The target is a YafQ family toxin from a type II toxin-antitoxin system of Lactobacillales: MNKIRFTSAFKRDYKRYKKKHYPMTKIDKAICLIASEEIDILINQYRLHNLKGEWQGYKELHVDGDTLIIYIDQKGIVTLTRLGTHDQLF

The starting binder is a nanobody: QVQLVESGGGLVQAGGSLRLSCAASGFILSRFSTAWFRRAPGKEREFVAAILARGNDTFYTDSVKGRFTISRDHAKNTVSLQMNSLRPEDTAVYYCATLSISTWDQYWGQGTRVTVSA

Folding the sequences together gives this model.
Amino acid sequence: MNKIRFTSAFKRDYKRYKKKHYPMTKIDKAICLIASEEIDILINQYRLHNLKGEWQGYKELHVDGDTLIIYIDQKGIVTLTRLGTHDQLF
Amino acid sequence: QVQLVESGGGLVQAGGSLRLSCAASGFILSRFSTAWFRRAPGKEREFVAAILARGNDTFYTDSVKGRFTISRDHAKNTVSLQMNSLRPEDTAVYYCATLSISTWDQYWGQGTRVTVSA
């Protein structure tokens, strides 16, 4: 069973985007694609890739040109870790 | 008490149709993104179709595009999966699942069995 978890940081990041009136359906679609394991769509349309260095083992995707989701998949448990801009997360 | 209940499974010949239903009690289903998954005997569960909580965006795994349609009925508090042109490889237990982004909860139904005979 694939299980989705959310870090406290991700939940705060999500609420920040909602308060600034970002089109939240873009983020919700990306989360559903991650939960659905639609890897080909994530690679081709969201530029999904593996992170390196201190983020080793994490994945990053681009919701749009400036908005990123960082998550990790461990033994079929997906943990949504951060949502934000490159400058906010790196 | 939150529950999801799938129904509409059964035995059907190849080329036939079935309509699965996922009914929610204890919450408003249209506030959730809802997906169908299936598990064939001896295989891992795989994604089939989803409908987003906001808007009417839908998406499907490639093997069911053009044959299956996911839809929502707000009045009945259900999500349905219309399955047409069924093939023996569609044989599986079908599960509905919801993901609430506002409450960070994920719920699963018990599953409904679909058998497609040659």
């Amino acid at each position: 069973m694939n299980k989705i978890r959310f870090t406290s940081a991700f939940k705060r990041d999500y609420k920040r985007y909602k308060k600034k009136h970002y089109p939240m359906t873009k983020i919700d679609k990306a989360i559903c694609l991650i939960a659905s394991e639609e890897i080909d769509i994530l690679i081709n349309q969201y530029r999904l890739h593996n992170l390196k260095g201190e983020w080793q083992g994490y994945k990053e995707l681009h919701v749009d040109g400036d908005t990123l989701i960082i998550y990790i998949d461990q033994k079929g448990i997906v943990t949504l870790t951060r949502l934000g801009t490159h400058d906010q997360l790196f | 008490q939150v529950q999801l209940v799938e129904s509409g499974g059964g035995l059907v010949q190849a080329g036939g149709s079935l309509r699965l239903s996922c009914a929610a009690s204890g919450f408003i289903l249209s506030r959730f993104s809802t997906a169908w998954f299936r598990r064939a005997p001896g295989k891992e569960r795989e994604f089939v179709a989803a409908i987003l909580a906001r808007g009417n965006d839908t998406f499907y795994t490639d093997s069911v595009k053009g044959r299956f349609t996911i839809s929502r009925d707000h009045a009945k508090n259900t999500v349905s999966l219309q399955m047409n042109s069924l093939r023996p490889e569609d044989t599986a237990v079908y599960y509905c699942a919801t993901l609430s982004i506002s409450t960070w909860d994920q719920y699963w139904g018990q599953g409904t069995r679909v058998t497609v005979s040659a």

The site on the toxin is mostly helical, including Lys11, Tyr14, Lys18 and a stretch from Met24 to Ser36. Strand residues Ile4 and Phe6 and loop residues Met1 and Glu38 complete it. Numbering runs sequentially along each chain, without an antibody scheme. All complexes here are modelled, and every outcome is a prediction drawn from them, not a measurement. Each variant is made from and compared with the baseline, the best design so far.

Problem: What does I101L, in the binder's CDR3, do?

Solution: Predicted affinity rises sharply. Isoleucine contacts only target Tyr14, whereas leucine also reaches Phe6, Asp28 and Ile31. The two are equally large, so branching farther from the backbone probably suits this largely hydrophobic patch. This variant becomes the baseline.

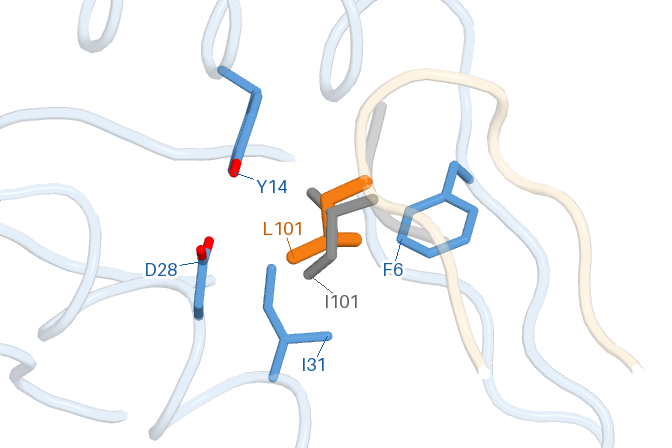
I101L, with the old side chain in gray, the new one in orange, and target Phe6, Tyr14, Asp28 and Ile31 in blue. Here and below, any dashes link polar atoms that lie close in one sampled model; some don't hold up in repeat predictions, and the text doesn't count them.

Problem: How does F59V + W104V, in CDR2 and CDR3, fare?

Solution: A much weaker binder is expected. Of Phe59's target partners Lys29, Cys32 and Leu33, valine keeps only Cys32, while Val104 loses tryptophan's hold on target Phe6, Lys11 and Tyr14. The pose shifts, and binder Arg54 loses its hydrogen bond to target Tyr14. Either aromatic loss could be responsible.

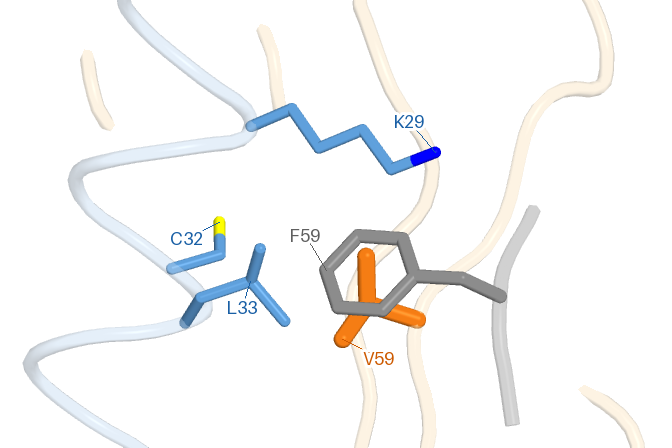
F59V beside target Lys29, Cys32 and Leu33.

Problem: What follows from S33D in CDR1?

Solution: Predicted affinity rises, and Asp33 joins the baseline. Serine has no lasting target contact, and aspartate sits near target Asp28. Like charges ordinarily repel, so the contacts do not explain the gain.

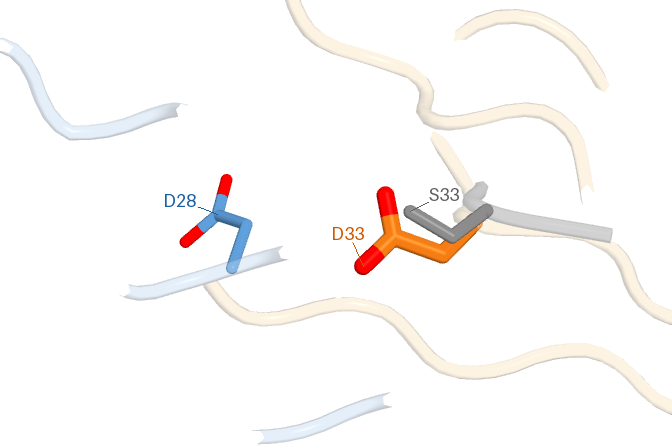
S33D beside target Asp28.

Problem: What is the effect of T98V + L101Y, both in CDR3?

Solution: Predicted affinity falls. Position 98 stays off the target, tyrosine keeps leucine's partners, and binder Gln106 gains contacts with target Asn2 and Lys3. A larger, more polar ring may fit less comfortably at 101, but its effect cannot be separated from that of T98V.

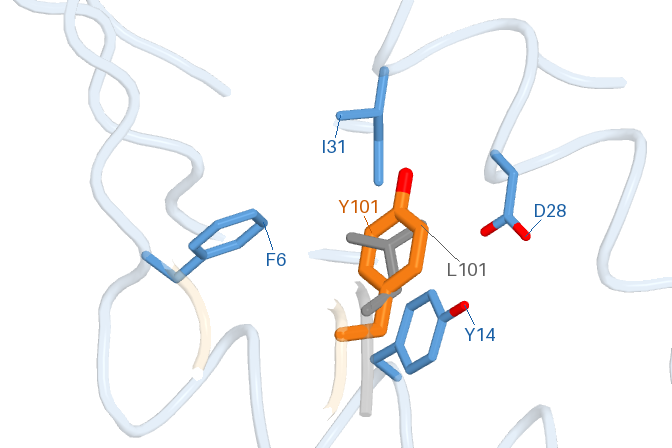
L101Y among target Phe6, Tyr14, Asp28 and Ile31.

Problem: How does L101N, in CDR3, compare with the baseline?

Solution: It is expected to be a far weaker binder, and it cannot be placed reliably on the target. Asparagine resembles leucine in outline, but its polar amide is probably costly to bury against target Phe6, Tyr14 and Ile31.

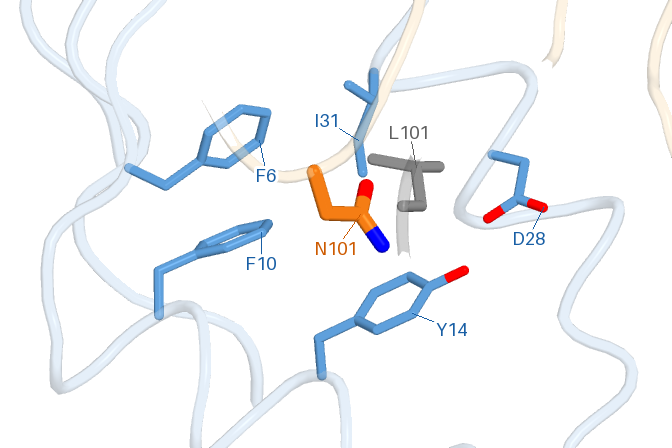
L101N laid onto the baseline pose, with target Phe6, Phe10, Tyr14, Asp28 and Ile31.

Problem: What happens with D105E in CDR3?

Solution: Predicted affinity holds about level. Neither acid engages the target consistently, so extra length with the same charge seems to matter little. Asp105 stays.

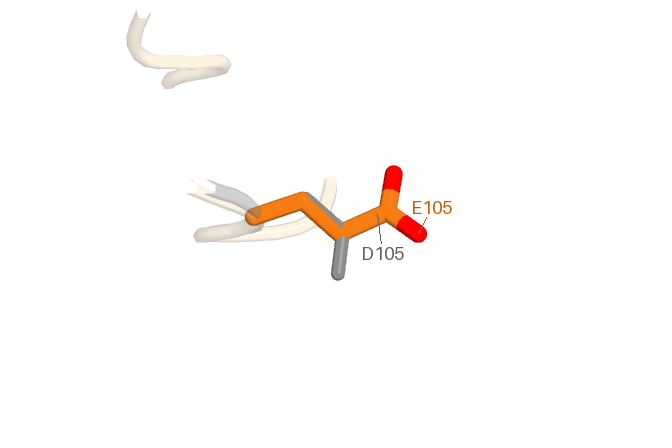
D105E, with no target residue near enough to draw.

Problem: What does W104D + Q106F, both in CDR3, do?

Solution: Predicted affinity falls steeply, and the pose is uncertain. The pair removes the ring that lies against target Phe6, Lys11 and Tyr14, along with the glutamine that hydrogen-bonds to the backbone of target Ile4. Either loss, or both, may matter.

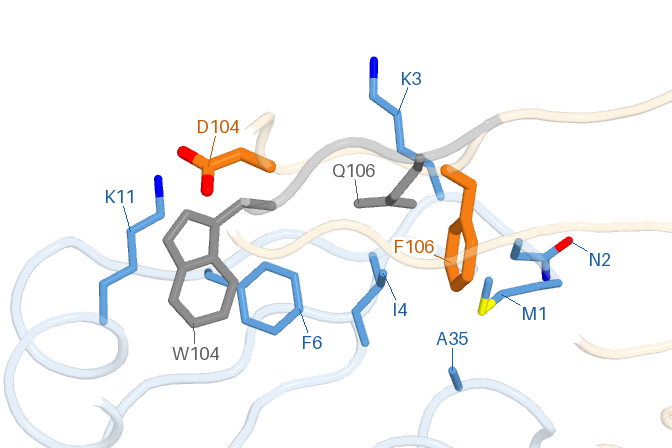
W104D + Q106F laid onto the baseline pose, with target residues including Ile4, Phe6 and Lys11.

Problem: How does D33G, in CDR1, fare?

Solution: A weaker binder is expected. Glycine removes the charge near target Asp28 and makes no stable contact, while binder Asp57 loses touch with target Thr25. Added flexibility might unsettle the neighbouring loops, though aspartate's advantage over serine remains unexplained.

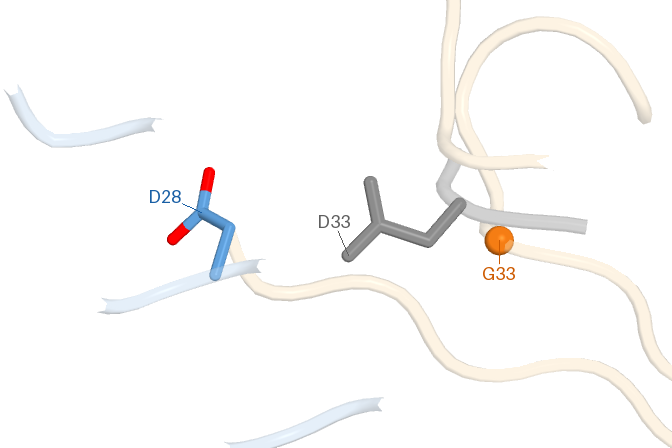
D33G beside target Asp28.

Problem: What comes of W104Y in CDR3?

Solution: Predicted affinity is essentially unchanged. Tyrosine still rests against target Phe6 and Lys11, though it gives up Tyr14. A smaller aromatic ring apparently covers enough of the phenyl ring and lysine's hydrocarbon stem. The baseline keeps Trp104.

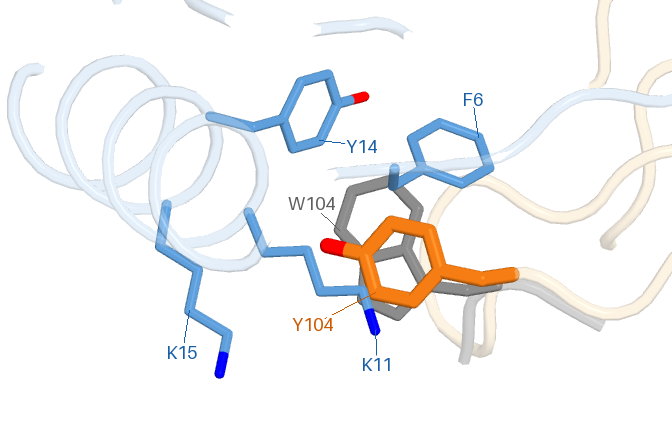
W104Y with target Phe6, Lys11, Tyr14 and Lys15.

Problem: What is the effect of S102R in CDR3?

Solution: The variant is expected to bind about as well as the baseline. Serine only grazes target Lys18, and arginine finds no regular partner, so its charge seems to have little bearing on the interface. Ser102 stays.

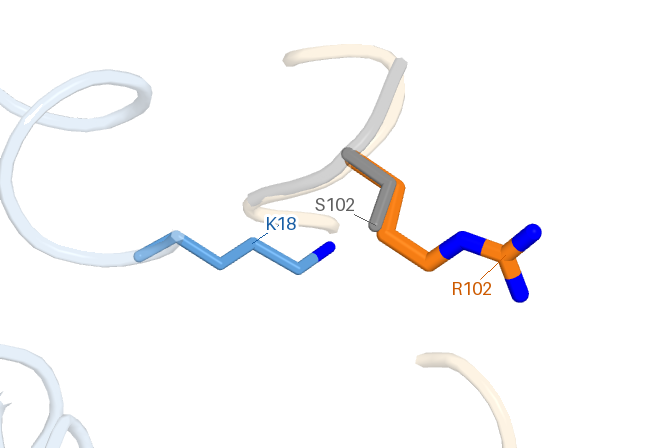
S102R near target Lys18.

Problem: How does Q106L, in CDR3, compare?

Solution: Predicted affinity falls a long way. Glutamine lies against target Ile4 and hydrogen-bonds to its backbone, while leucine merely brushes Met1 and Ile4. A hydrocarbon side chain cannot satisfy a strand's polar backbone groups, which probably accounts for the loss.

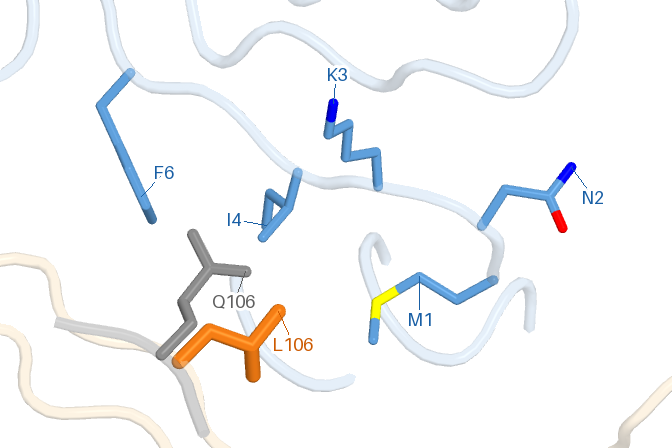
Q106L with target Met1, Asn2, Lys3, Ile4 and Phe6.

Problem: What follows from T34V + D57T, in CDR1 and CDR2?

Solution: A stronger binder is expected, and both substitutions enter the baseline. Position 34 has no persistent target contact in either form, and position 57 meets target Thr25 in both. Threonine may be easier than aspartate to bury there, or valine may steady the nanobody, but the contacts do not settle which helps.

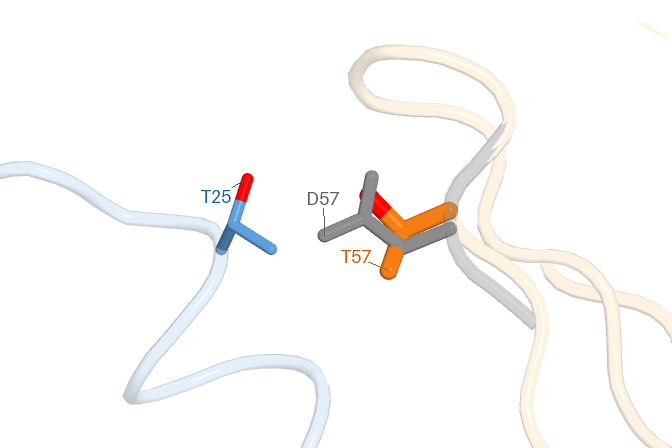
D57T beside target Thr25.

Problem: What does W104N, in CDR3, do?

Solution: Predicted affinity falls sharply. Asparagine retains target Phe6 but loses Lys11 and Tyr14. Binder Leu99 also parts from target Phe6, and binder Thr57 from target Thr25. New hydrogen bonds elsewhere, to target Asn2 and Glu38, apparently cannot replace a broad aromatic surface.

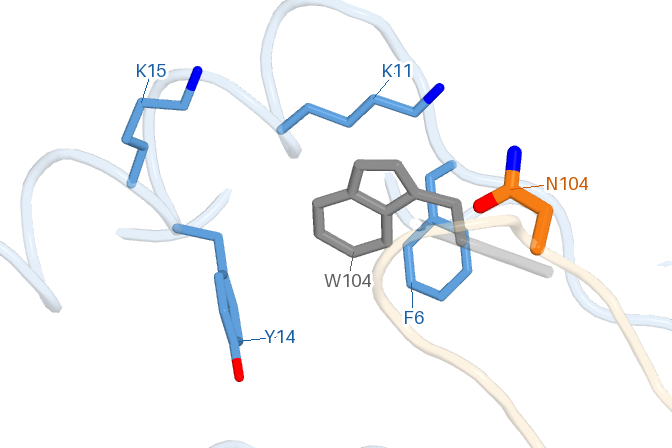
W104N with target Phe6, Lys11, Tyr14 and Lys15.

Problem: How does L52E + Q106F, in CDR2 and CDR3, fare?

Solution: It is expected to be a much weaker binder, and it adopts a different pose. Glu52 loses leucine's contacts with target Asp28 and Lys29, perhaps repelled by the aspartate. Phe106 touches target Ile4, Phe6, Ile31 and Cys32 but forfeits the backbone hydrogen bond. Its wider reach does not rescue the pair, and neither substitution can be singled out.

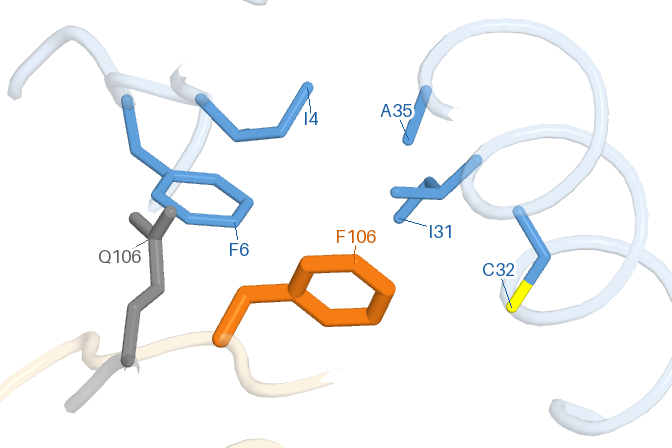
Q106F with target Ile4, Phe6, Ile31, Cys32 and Ala35.

Problem: What happens with A50K + L101I, in CDR2 and CDR3?

Solution: There is a large fall in predicted affinity, and no dependable pose emerges. Ala50 lightly touches target Cys32, where a long, charged lysine may lack room. Returning to isoleucine at 101 could also explain the drop.

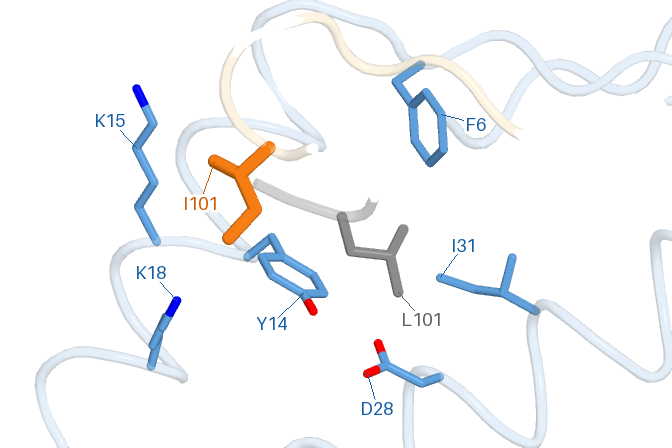
L101I with target Phe6, Tyr14, Lys15, Lys18, Asp28 and Ile31.

Problem: What comes of W104Q in CDR3?

Solution: A far weaker binder is expected, with a placement too uncertain to read contacts from. Glutamine is longer than asparagine but likewise has no ring to lay against target Phe6 and Lys11. Since tyrosine is tolerated, this suggests a preference for an aromatic side chain.

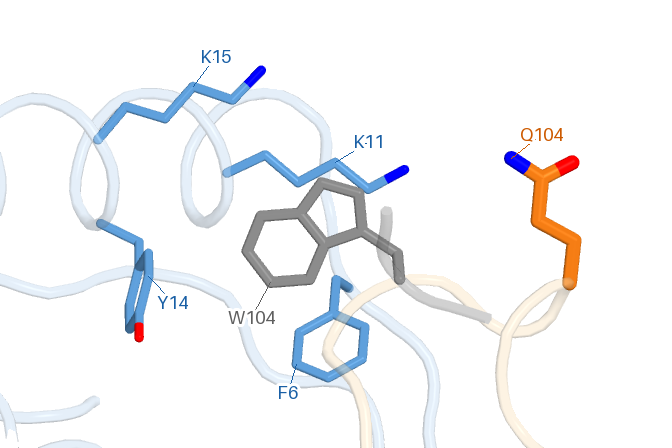
W104Q laid onto the baseline pose, with target Phe6, Lys11, Tyr14 and Lys15.

Problem: How does N56G, in CDR2, compare?

Solution: Predicted affinity stays about the same. Neither residue maintains contact with the target, so removing the side chain seems to cost little. Asn56 is retained.

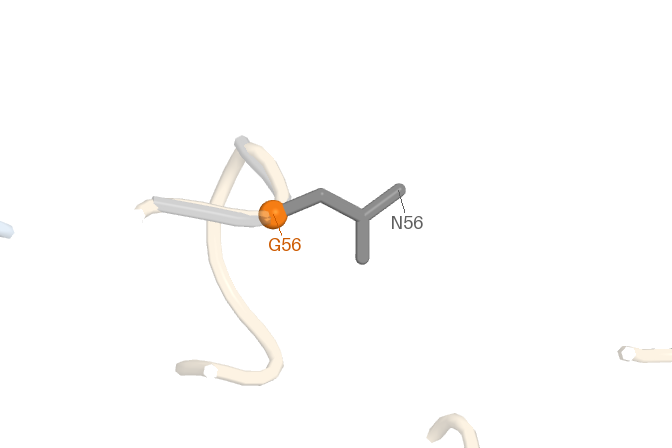
N56G, with no target residue close enough to show.

Problem: What does L101I, in CDR3, do on its own?

Solution: Predicted affinity falls steeply. Isoleucine keeps target Tyr14 and Asp28 but loses Phe6 and Ile31, again suggesting that shape matters as well as hydrophobicity. This substitution alone is enough for a large loss, so the effect of A50K remains unknown.

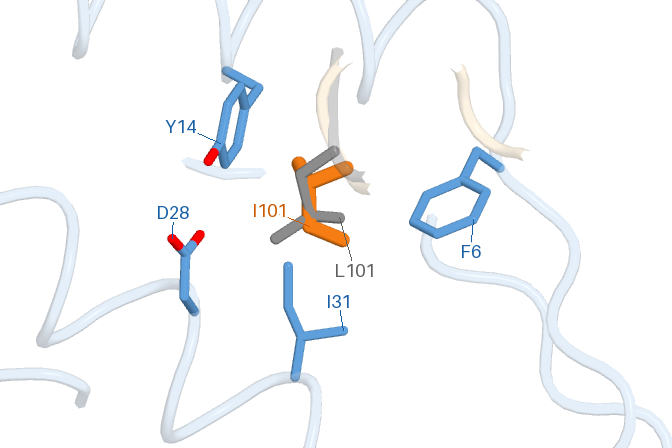
L101I among target Phe6, Tyr14, Asp28 and Ile31.

The best design overall carries S33D + T34V + D57T + I101L. Its interface is modelled with confidence, and it is expected to be a far stronger binder than the start.

Its sequence is: QVQLVESGGGLVQAGGSLRLSCAASGFILSRFDVAWFRRAPGKEREFVAAILARGNTTFYTDSVKGRFTISRDHAKNTVSLQMNSLRPEDTAVYYCATLSLSTWDQYWGQGTRVTVSA

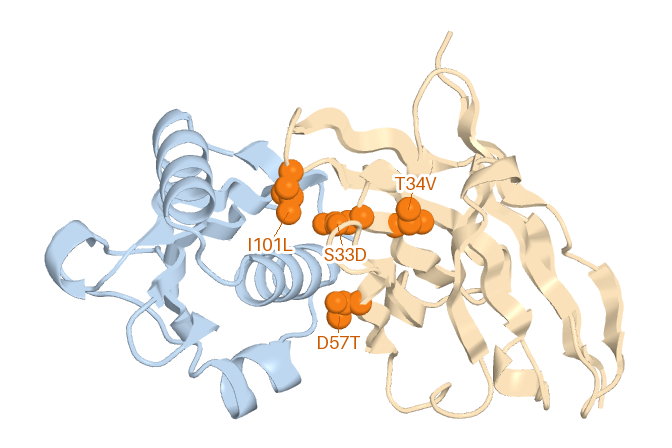
The whole final complex, with the target in pale blue, the binder in pale orange and the side chains that differ from the start as orange spheres.

Against this target, the predictions favor a CDR3 with leucine at 101 to fit among target Phe6, Tyr14, Asp28 and Ile31, tryptophan or tyrosine at 104 to cover target Phe6 and Lys11, and glutamine at 106 to hydrogen-bond with the backbone of target Ile4. They also favor binder Asp33 and the pair Val34 and Thr57, for reasons the contacts leave open.

In CDR2, Leu52 and Phe59 lie along the target helix from Asp28 to Leu33, and Arg54 forms a salt bridge with target Asp28 and a hydrogen bond with target Tyr14. These look worth keeping, although none is varied alone. Framework aromatics Phe37, Phe47 and Trp108 together cover target Met1, Ser36 and Glu38. Binder positions 56, 102 and 105 accept the substitutions tried without gain.

The predictions argue against isoleucine or asparagine at 101, amide side chains at 104, and exchanging the hydrogen bond at 106 for a hydrophobic side chain.